A tyrosine, set in a helix among alanines and a leucine, marked the site where a 66-residue minibinder was modelled against NAD kinase from an unclassified Elusimicrobiota bacterium. The structures and binding outcomes below were all computed, and no affinity was measured.

Target sequence (possibly a single domain): MSKIIAVFYNPDKPNIKNIFAHLIEWLKKQGVQVIAKLSHADLRLAEFALVLGGDGTILRVGRTLAPHGIPILGINLGRLGFLAETDIKDLYKILKKALNKELKIEDRDMLKISVFRDGKNKRSKTEISDNLVKSSLALNDCYIHTGSSSRIIELDAYVNGEFLATYIGDGLIVSTPTGSTAYSLAASGPIVVPQLPVMLLTPICPHTLAQRPLLVSSQDQVELVIKNCALSKFIFLSFDGQESVSIQLKDRIRIENASQKLKLLVDPKRSYYQILRTKLRWGER

Starting binder: MKSKEEREREFRREMRRELRFARDMIEDNDGRFPFSEPLFIRIYRKKFARYSPEQIDRFIAELRKI

Computed backbone of the complex, before any changes:
């Protein structure tokens, strides 16, 4: 029985088609069957997915691959990523290790996000589940924002049903530890190492300095309700910065740790802290 | 006790660091801003609030080129 490997790439990168063609030929010579489409009927049979591109390419395919439990081996195309850790120059070396089962699996928490509309229904005892209008996974984050930074959003936040705060500002980011180095970091959130069992709430330009980023348990359920906004039709919920949906006043947005985790294939000898120092240029004057 | 020249060198170093991070984030998101451009600029103005208005304007000009 030949091995089945999924291969995905960022089509916008220069020279990627030549790299892909050579890779496919090499894999076939190793007796490996290749799947290159997320819609392929046998996708779930893939032993792992090789992703050629940056962290954004991994985010895009990861939301589909994680429900199947397919580990991802990320290969950057000359620019180190937090997920795409291996440089293309080492592609065949690391790929041989993956085929020989010499890499380890590292789990990354994901968010499950559910949007409920008109959640109170007299005919149902489970109010929130009656009007589920969107459900999505995110590896990094989800965040509420407007299309313009000039509009103020008022959000009520709850943790396990208990009122936390009303966030007044440009929005709120709810992030995994993996996402702490992405949009949350831009909004002045802390860096959180991937294995900590937390979710991170980072306000976007809050109107009070007292509303600092907050960590809660990964076992907690965060619920956000949009209390007020000047132009409600311009309120959006974005997932990993790659997909957005329009949301309305009084929508209830539930964010919790997903049962699915994104599985990364990593070299056992690799150092997360070295990646962190390199990406953030720590120690530079 | 920092000279005007030394403070300018610190600004340029921090600006280069933040521009690199912003470029990386945009490239990681397929060339798209994770926020609207006005919000993106407001976030970075807040990060650089301790610098002079002239320095901030120079940084924002570089940020818009991304």
């Amino acid at each position: 029985m030949s091995k089945i490997i999924a291969v995905f790439y960022n089509p916008d990168k220069p020279n990627i088609k030549n790299i892909f063609a050579h890779l496919i030929e090499w894999l076939k010579k190793q007796g490996v069957q290749v799947i290159a489409k997320l819609s392929h009927a046998d996708l779930r049979l893939a032993e792992f997915a090789l992703v050629l591109g940056g962290d954004g390419t991994i985010l895009r395919v990861g939301r589909t691959l994680a429900p199947h439990g397919i580990p991802i081996l990320g290969i950057n195309l000359g620019r180190l990523g937090f997920l795409a850790e291996t440089d293309i120059k080492d592609l065949y070396k690391i790929l041989k290790k993956a085929l020989n089962k010499e890499l380890k699996i590292e789990d990354r928490d994901m968010l499950k996000i559910s949007v409920f509309r008109d959640g109170k229904n007299k005919r149902s005892k489970t109010e929130i589940s009656d009007n589920l209008v969107k459900s999505s996974l995110a590896l990094n984050d989800c965040y509420i924002h407007t299309g313009s930074s000039s509009r103020i959003i008022e959000l009520d936040a709850y943790v396990n049903g208990e009122f936390l705060a009303t966030y007044i500002g440009d929005g709120l980011i709810v992030s995994t530890p993996t996402g702490s180095t992405a949009y949350s970091l831009a909004a002045s959130g802390p860096i959180v190492v991937p294995q900590l069992p937390v979710m991170l709430l980072t306000p976007i330009c809050p109107h009070t300095l007292a509303q600092r980023p907050l960590l809660v348990s990964s076992q907690d359920q965060v619920e956000l309700v949009i209390k007020n906004c000047a132009l409600s039709k311009f309120i959006f919920l974005s997932f990993d910065g790659q997909e957005s949906v329009s949301i309305q006043l009084k929508d209830r947005i539930r964010i919790e740790n997903a049962s699915q985790k994104l599985k990364l294939l990593v070299d056992p000898k690799r150092s997360y802290y070295q990646i962190l120092r390199t990406k953030l240029r720590w120690g530079e004057r | 006790m920092k000279s005007k020249e030394e403070r300018e060198r610190e600004f340029r170093r921090e600006m280069r660091r933040e521009l690199r991070f912003a470029r990386d984030m945009i490239e990681d998101n397929d060339g798209r801003f994770p926020f609207s451009e006005p919000l993106f600029i407001r976030i970075y103005r807040k990060k650089f609030a301790r610098y002079s208005p002239e320095q901030i304007d120079r940084f924002i000009a570089e940020l818009r080129k991304i």

The binder's first helix lay along the target's Arg79, Ala186 and Lys279, the following loop met the target's Tyr183 and Tyr143, and the second helix reached its Asp170 and Ile204. Each step swapped binder residues in the incumbent, the best design up to that point.

## Step 1: positions 21 and 46

In Phe21→Gln/Lys46→Arg, the phenylalanine had rested on the target's Leu185 and Ala186, while the lysine had grazed its Cys205 and Pro206. Incorporating the pair was predicted to boost affinity, and this design became the incumbent.

Gln21 only brushed the target's Leu280, but Arg46 packed against Cys205 and Pro206 and hydrogen-bonded to the proline's backbone. Arginine's broad, donor-rich tip plausibly suited that exposed backbone, though either swap could have contributed.

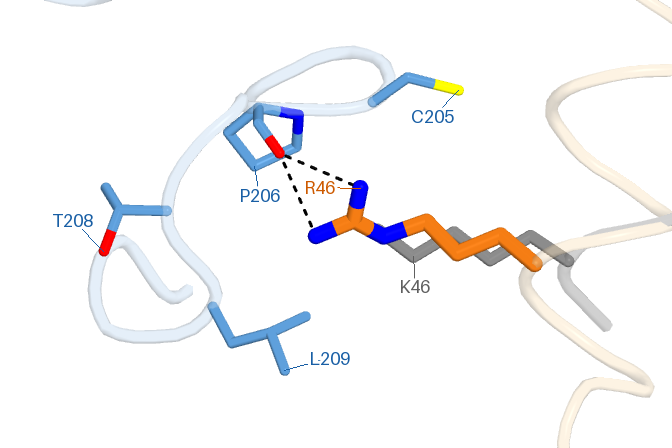
Lys46→Arg beside the target's Cys205 and Pro206, with the old side chain gray, the new one orange and target residues blue. Each close-up shows one of several predicted models, with close polar atoms joined by dashes; a bond that most other predictions lack is treated as absent in the text.

## Step 2: positions 13 and 47

Arg13→Asp/Lys47→Phe replaced an arginine lying against the target's Arg285 and a lysine bonded to the backbone of its Leu185 and Ala186. With these swaps included, the binder was expected to underperform the incumbent badly.

No reliable pose emerged, so new contacts could not be read. One possible cause was that phenylalanine cannot donate hydrogen bonds to backbone carbonyls.

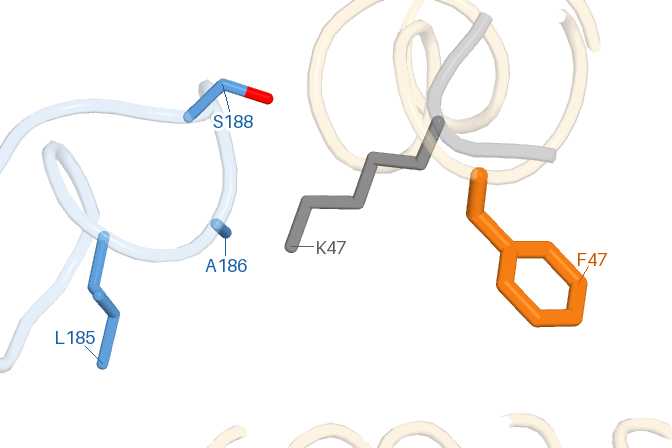
Lys47→Phe, overlaid on the incumbent's pose, near the target's Leu185, Ala186 and Ser188.

## Step 3: positions 34 and 46

Before Pro34→Ser/Arg46→Leu, the proline had packed on the target's Tyr183 and bonded through its backbone to Tyr143, and the arginine had held the target's Pro206 backbone. Once both swaps were in, predicted affinity was much lower.

Ser34 made no lasting contact, and Leu46 kept only the packing on Cys205. Serine probably loosened the loop, while leucine had no side-chain donor to offer.

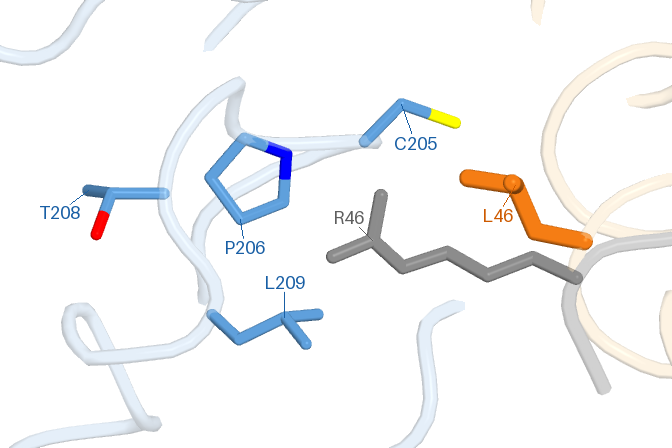
Arg46→Leu beside the target's Cys205 and Pro206.

## Step 4: positions 24, 25 and 38

The swaps were Asp24→Asn/Met25→Ile/Pro38→Glu. The aspartate had formed a salt bridge with the target's Arg79, the methionine had touched its Tyr183 and Ala186, and the proline had skimmed its Ser148. With these made, the binder was predicted to bind better, and all three were carried forward.

Asn24 bonded to the target's Lys279 backbone, Ile25 extended the packing to Ala182, and Glu38 remained peripheral. The binder's Gln21 and Tyr44 also settled onto the target's Leu185 and Ala186, respectively. An amide donor and a branched hydrophobe may together have seated the helix more snugly.

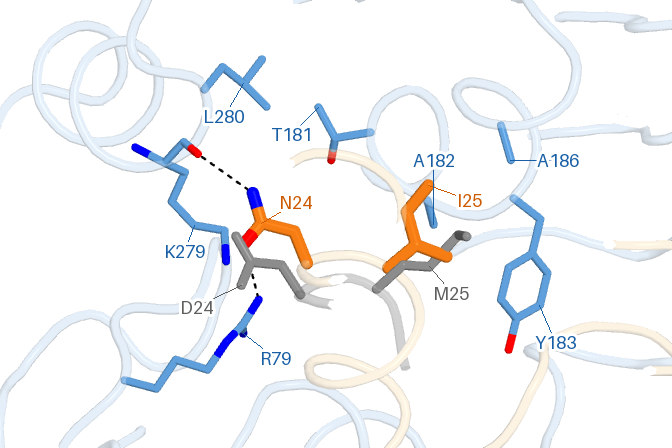
Met25→Ile and Asp24→Asn among the target's Arg79, Ala182, Tyr183, Ala186 and Lys279.

## Step 5: positions 25 and 47

Ile25→Ala/Lys47→Pro exchanged the isoleucine covering the target's Ala182, Tyr183 and Ala186, and the lysine bonded to its Ala186 backbone. Incorporating them was predicted to reduce affinity sharply.

Neither new residue kept a steady contact, and the binder's Asn24 lost its backbone partner. Alanine was probably too short for the patch, and proline both removed a donor and risked bending the second helix.

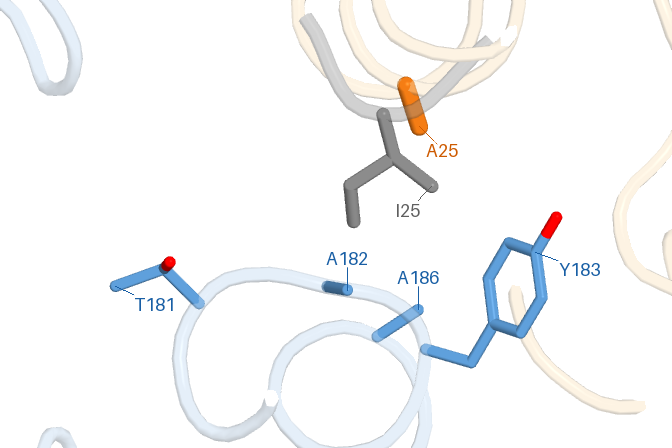
Ile25→Ala facing the target's Ala182, Tyr183 and Ala186.

## Step 6: positions 24 and 34

In Asn24→Leu/Pro34→Lys, the asparagine had bonded to the target's Lys279 backbone and the proline had engaged its Tyr143 and Tyr183. As long as these swaps were included, the binder was expected to trail the incumbent.

Leu24 merely leaned on Lys279, and Lys34 found no stable partner. The binder's Ile25 and Asn29 lost Tyr183, and its Asp28 lost the salt bridge to the target's Arg79, suggesting that helix and loop had shifted together.

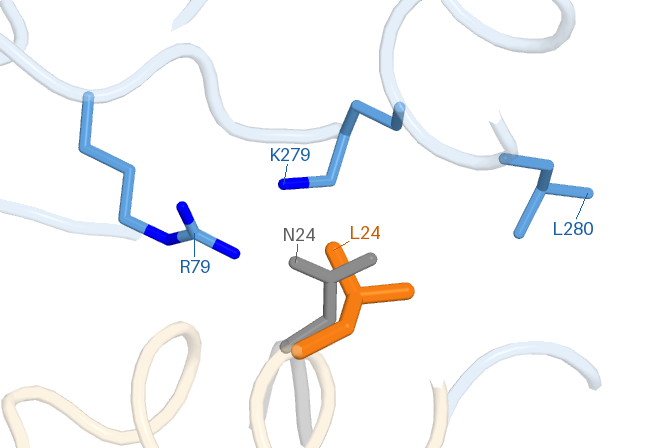
Asn24→Leu near the target's Arg79, Lys279 and Leu280.

## Step 7: positions 29, 36 and 46

Asn29→Leu/Ser36→Phe/Arg46→Leu changed three polar residues. Asn29 had hydrogen-bonded to the target's Tyr183 and Gln242, Ser36 to its Gly147 backbone, and Arg46 to its Pro206 backbone. Once these were in the sequence, computed affinity was lower.

All those bonds disappeared. Leu29 made only glancing contacts, Leu46 rested on the target's Cys205, and Phe36 packed on Tyr183, while the binder's Pro34 lost both tyrosines. Added hydrophobic contact apparently could not repay the lost polar ones.

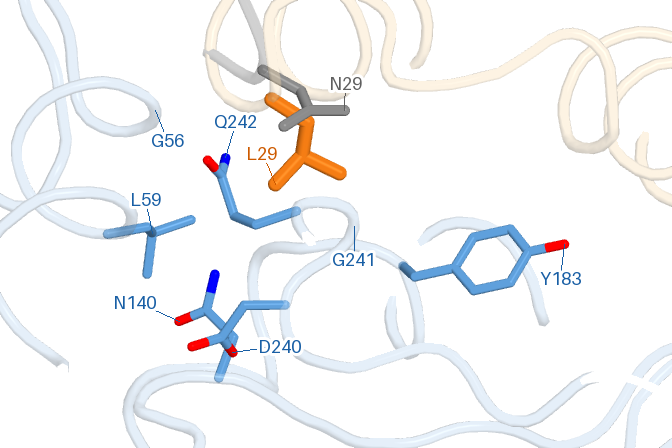
Asn29→Leu near the target's Gly56, Leu59, Tyr183 and Gln242.

## Step 8: positions 23 and 28

Before Arg23→Phe/Asp28→Tyr, the arginine had no regular partner. The aspartate had paired with the target's Arg79 and Lys279 and bonded backbone to backbone with Gly56, despite lying near the like-charged Asp55. With both swaps made, the binder was predicted to bind far worse.

Phe23 lay on Arg79. Tyr28 kept the backbone bond and packed widely, including on the target's Leu59, Phe82 and Ala182, but the salt bridges vanished, as did the binder's Asn29 bond to Tyr183. Charge pairing seemed to matter more here than filling space.

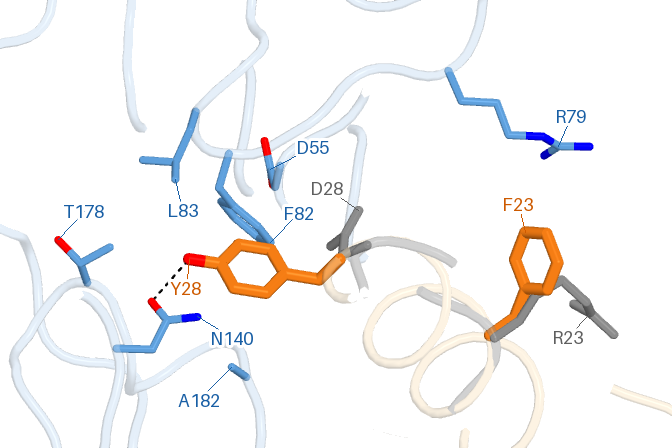
Asp28→Tyr and Arg23→Phe near the target's Asp55, Arg79, Phe82 and Ala182.

## Step 9: positions 24 and 42

Asn24→Gln/Arg42→Gly lengthened the amide bonded to the target's Lys279 backbone and removed the arginine paired with its Asp170. Incorporating these swaps was predicted to reduce affinity.

Gln24 touched Lys279 without the bond, and Gly42 scarcely reached the target's Cys205. The binder's Ile25, Asp28 and Asn29 lost the same contacts as in step 6, hinting that asparagine's exact reach mattered. Glycine also gave up a salt bridge and may have weakened the helix.

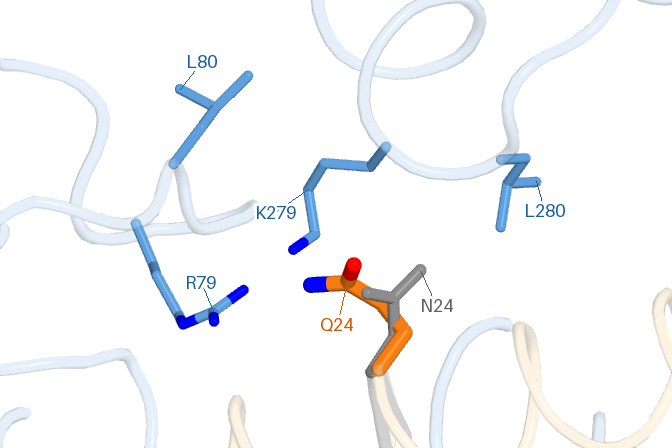
Asn24→Gln near the target's Arg79 and Lys279.

## Step 10: positions 18 and 20

In Glu18→Tyr/Arg20→His, the glutamate had made no consistent contact, while the arginine had pressed against the target's like-charged Arg281. With this pair included, the binder was expected to outbind the incumbent, and so replaced it.

His20 bonded to the target's Lys279 backbone and packed on Leu280 and Arg281, and the binder's Lys47 gained a bond to the target's Ser188. Tyr18 found no steady partner. Trading repulsion for a largely neutral, hydrogen-bonding ring was the likelier explanation.

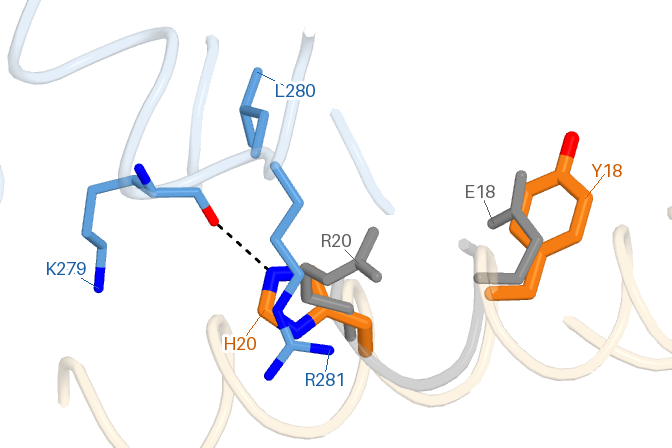
Arg20→His and Glu18→Tyr, with the target's Lys279, Leu280 and Arg281.

## Step 11: positions 23 and 29

Arg23→Gln/Asn29→Lys altered an unengaged arginine and the asparagine now bonded to the target's Tyr183, Gln242 and Asp240 backbone. Once they were in place, predicted affinity was lower.

Gln23 stayed unengaged. Lys29 kept the backbone bond and packed on the target's Leu59 and Tyr183, but lost the other two bonds. A long amine presumably could not stand in for a compact amide that both donates and accepts.

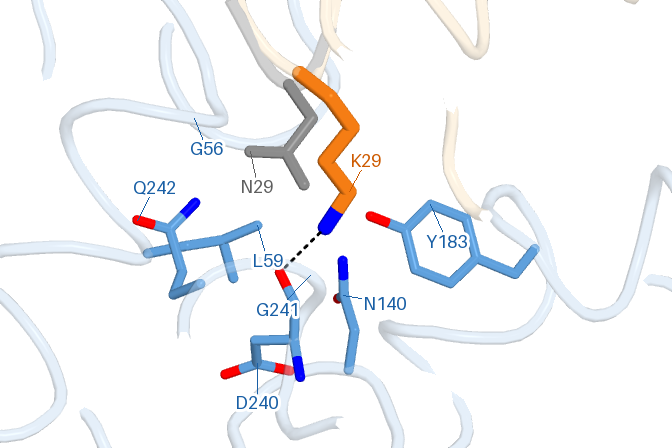
Asn29→Lys among the target's Leu59, Tyr183, Asp240 and Gln242.

## Step 12: positions 26 and 39

Before Ile26→Val/Leu39→Arg, the isoleucine had no lasting target contact and the leucine had packed on the target's Asp170 and Ile204. With these made, the binder was predicted to bind about equally well, and the incumbent stayed.

Val26 also lacked a partner. Arg39 left Ile204 but formed a salt bridge with Asp170 and bonded to the target's Thr146 and Ser149 backbone. The polar gains may simply have offset the lost packing.

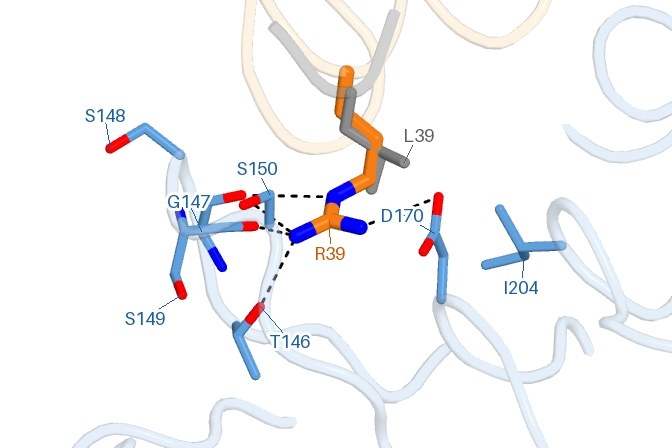
Leu39→Arg near the target's Thr146, Ser149, Asp170 and Ile204.

## Step 13: positions 51 and 63

Tyr51→Phe/Leu63→Phe changed a loop residue and one in the third helix, neither in steady contact with the target. Incorporating them left predicted affinity essentially unaltered, and they were not kept.

Neither phenylalanine engaged the target, and the fold evidently tolerated both.

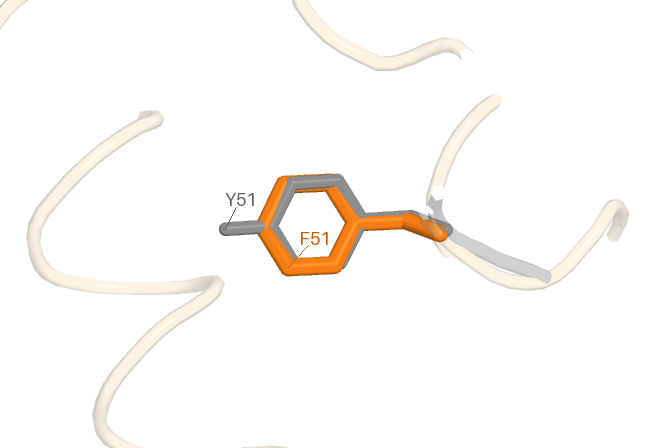
Tyr51→Phe, with no target residue close enough to be drawn.

## Step 14: positions 27 and 30

In Glu27→Val/Asp30→His, the glutamate had formed a salt bridge with the target's Arg79 and the aspartate had rested on its Gly56. As long as both swaps were included, the binder was expected to underperform the incumbent.

Val27 and His30 touched the same partners, but the salt bridge was gone, along with the binder's Asn29 bond to the target's Gln242. Removing two acids beside a basic patch probably cost electrostatic attraction.

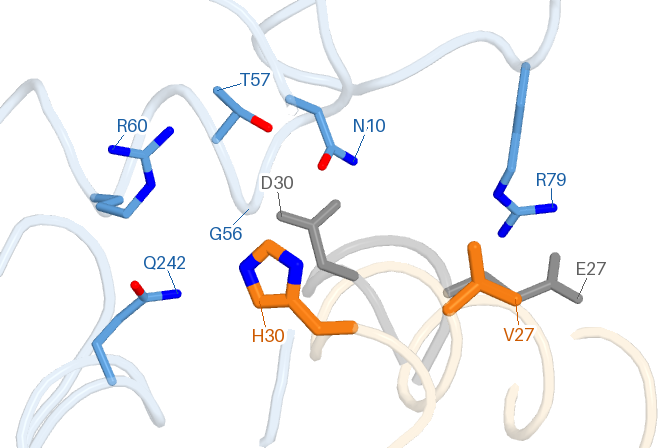
Asp30→His and Glu27→Val near the target's Gly56, Arg60 and Arg79.

## Step 15: positions 21 and 46

Gln21→Phe/Arg46→Gln replaced the glutamine lying on the target's Leu185 and the arginine holding its Cys205 and Pro206. Once these were in the sequence, computed affinity was far lower.

Phe21 packed on the target's Leu280 instead, and Gln46 hardly reached Cys205. Like leucine, glutamine failed to make the backbone bond, perhaps for want of length, though the returning phenylalanine may have shared the blame.

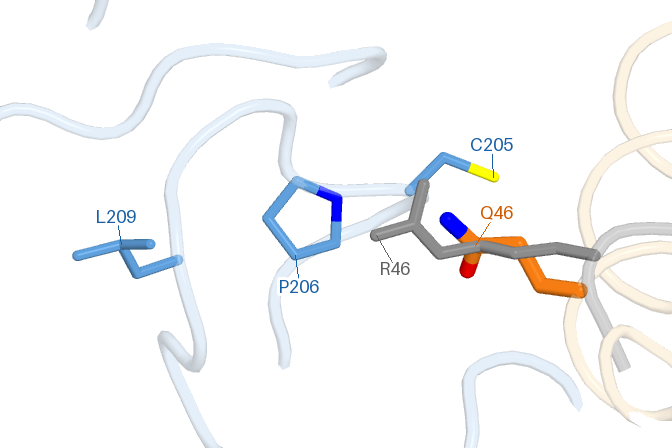
Arg46→Gln beside the target's Cys205 and Pro206.

## Step 16: positions 20 and 29

Before His20→Ala/Asn29→Ile, the histidine had engaged the target's Lys279, Leu280 and Arg281, and the asparagine had bonded to its Tyr183, Asp240 and Gln242. With both swaps made, the binder was predicted to bind much worse.

Ala20 touched only Arg281, and Ile29 brushed its neighbours without bonding. Two polar anchors had gone at once, which probably explained the size of the drop.

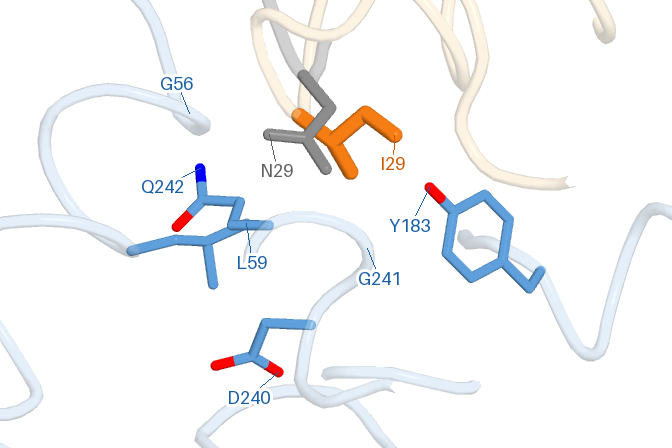
Asn29→Ile near the target's Tyr183, Asp240, Gly241 and Gln242.

## What the predictions favored

The best design came from step 10 and carried Glu18→Tyr/Arg20→His/Phe21→Gln/Asp24→Asn/Met25→Ile/Pro38→Glu/Lys46→Arg. It was predicted to bind far better than the starting binder, with a confidently modelled interface.

Final binder: MKSKEEREREFRREMRRYLHQARNIIEDNDGRFPFSEELFIRIYRRKFARYSPEQIDRFIAELRKI

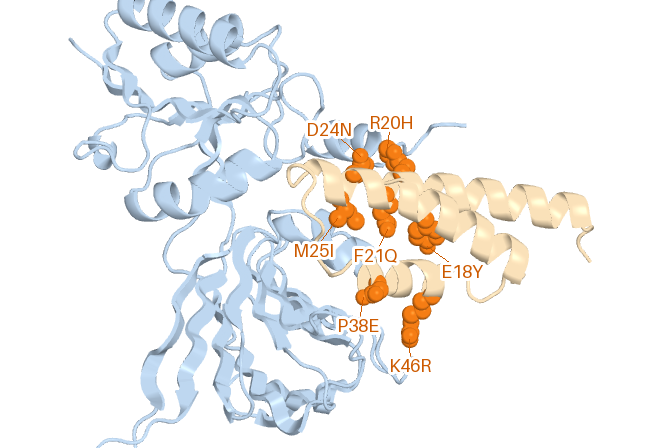
The whole final complex, with the target pale blue, the binder pale orange and side chains that differ from the start as orange spheres.

Because swaps always came in groups, each positional preference was an inference. Around the target's Tyr183, the predictions favored a branched hydrophobe at binder position 25, asparagine's compact amide at 29 and proline at 34. They favored acids at 27 and 28 for the target's Arg79, and arginine at 42 for its Asp170. Exposed target backbone was best met by donors of the right reach: the binder's His20 and Asn24 for Lys279, Arg46 for Pro206, and Lys47 for Ala186. Glutamine was preferred at binder position 21, while 39 accepted leucine or arginine.

The predictions argued against placing positive charge beside the target's Arg281, shrinking the side chain at 25, or putting proline or glycine at the second helix's contact positions. Above all, they disfavored trading well-placed hydrogen bonds and salt bridges for hydrophobic bulk.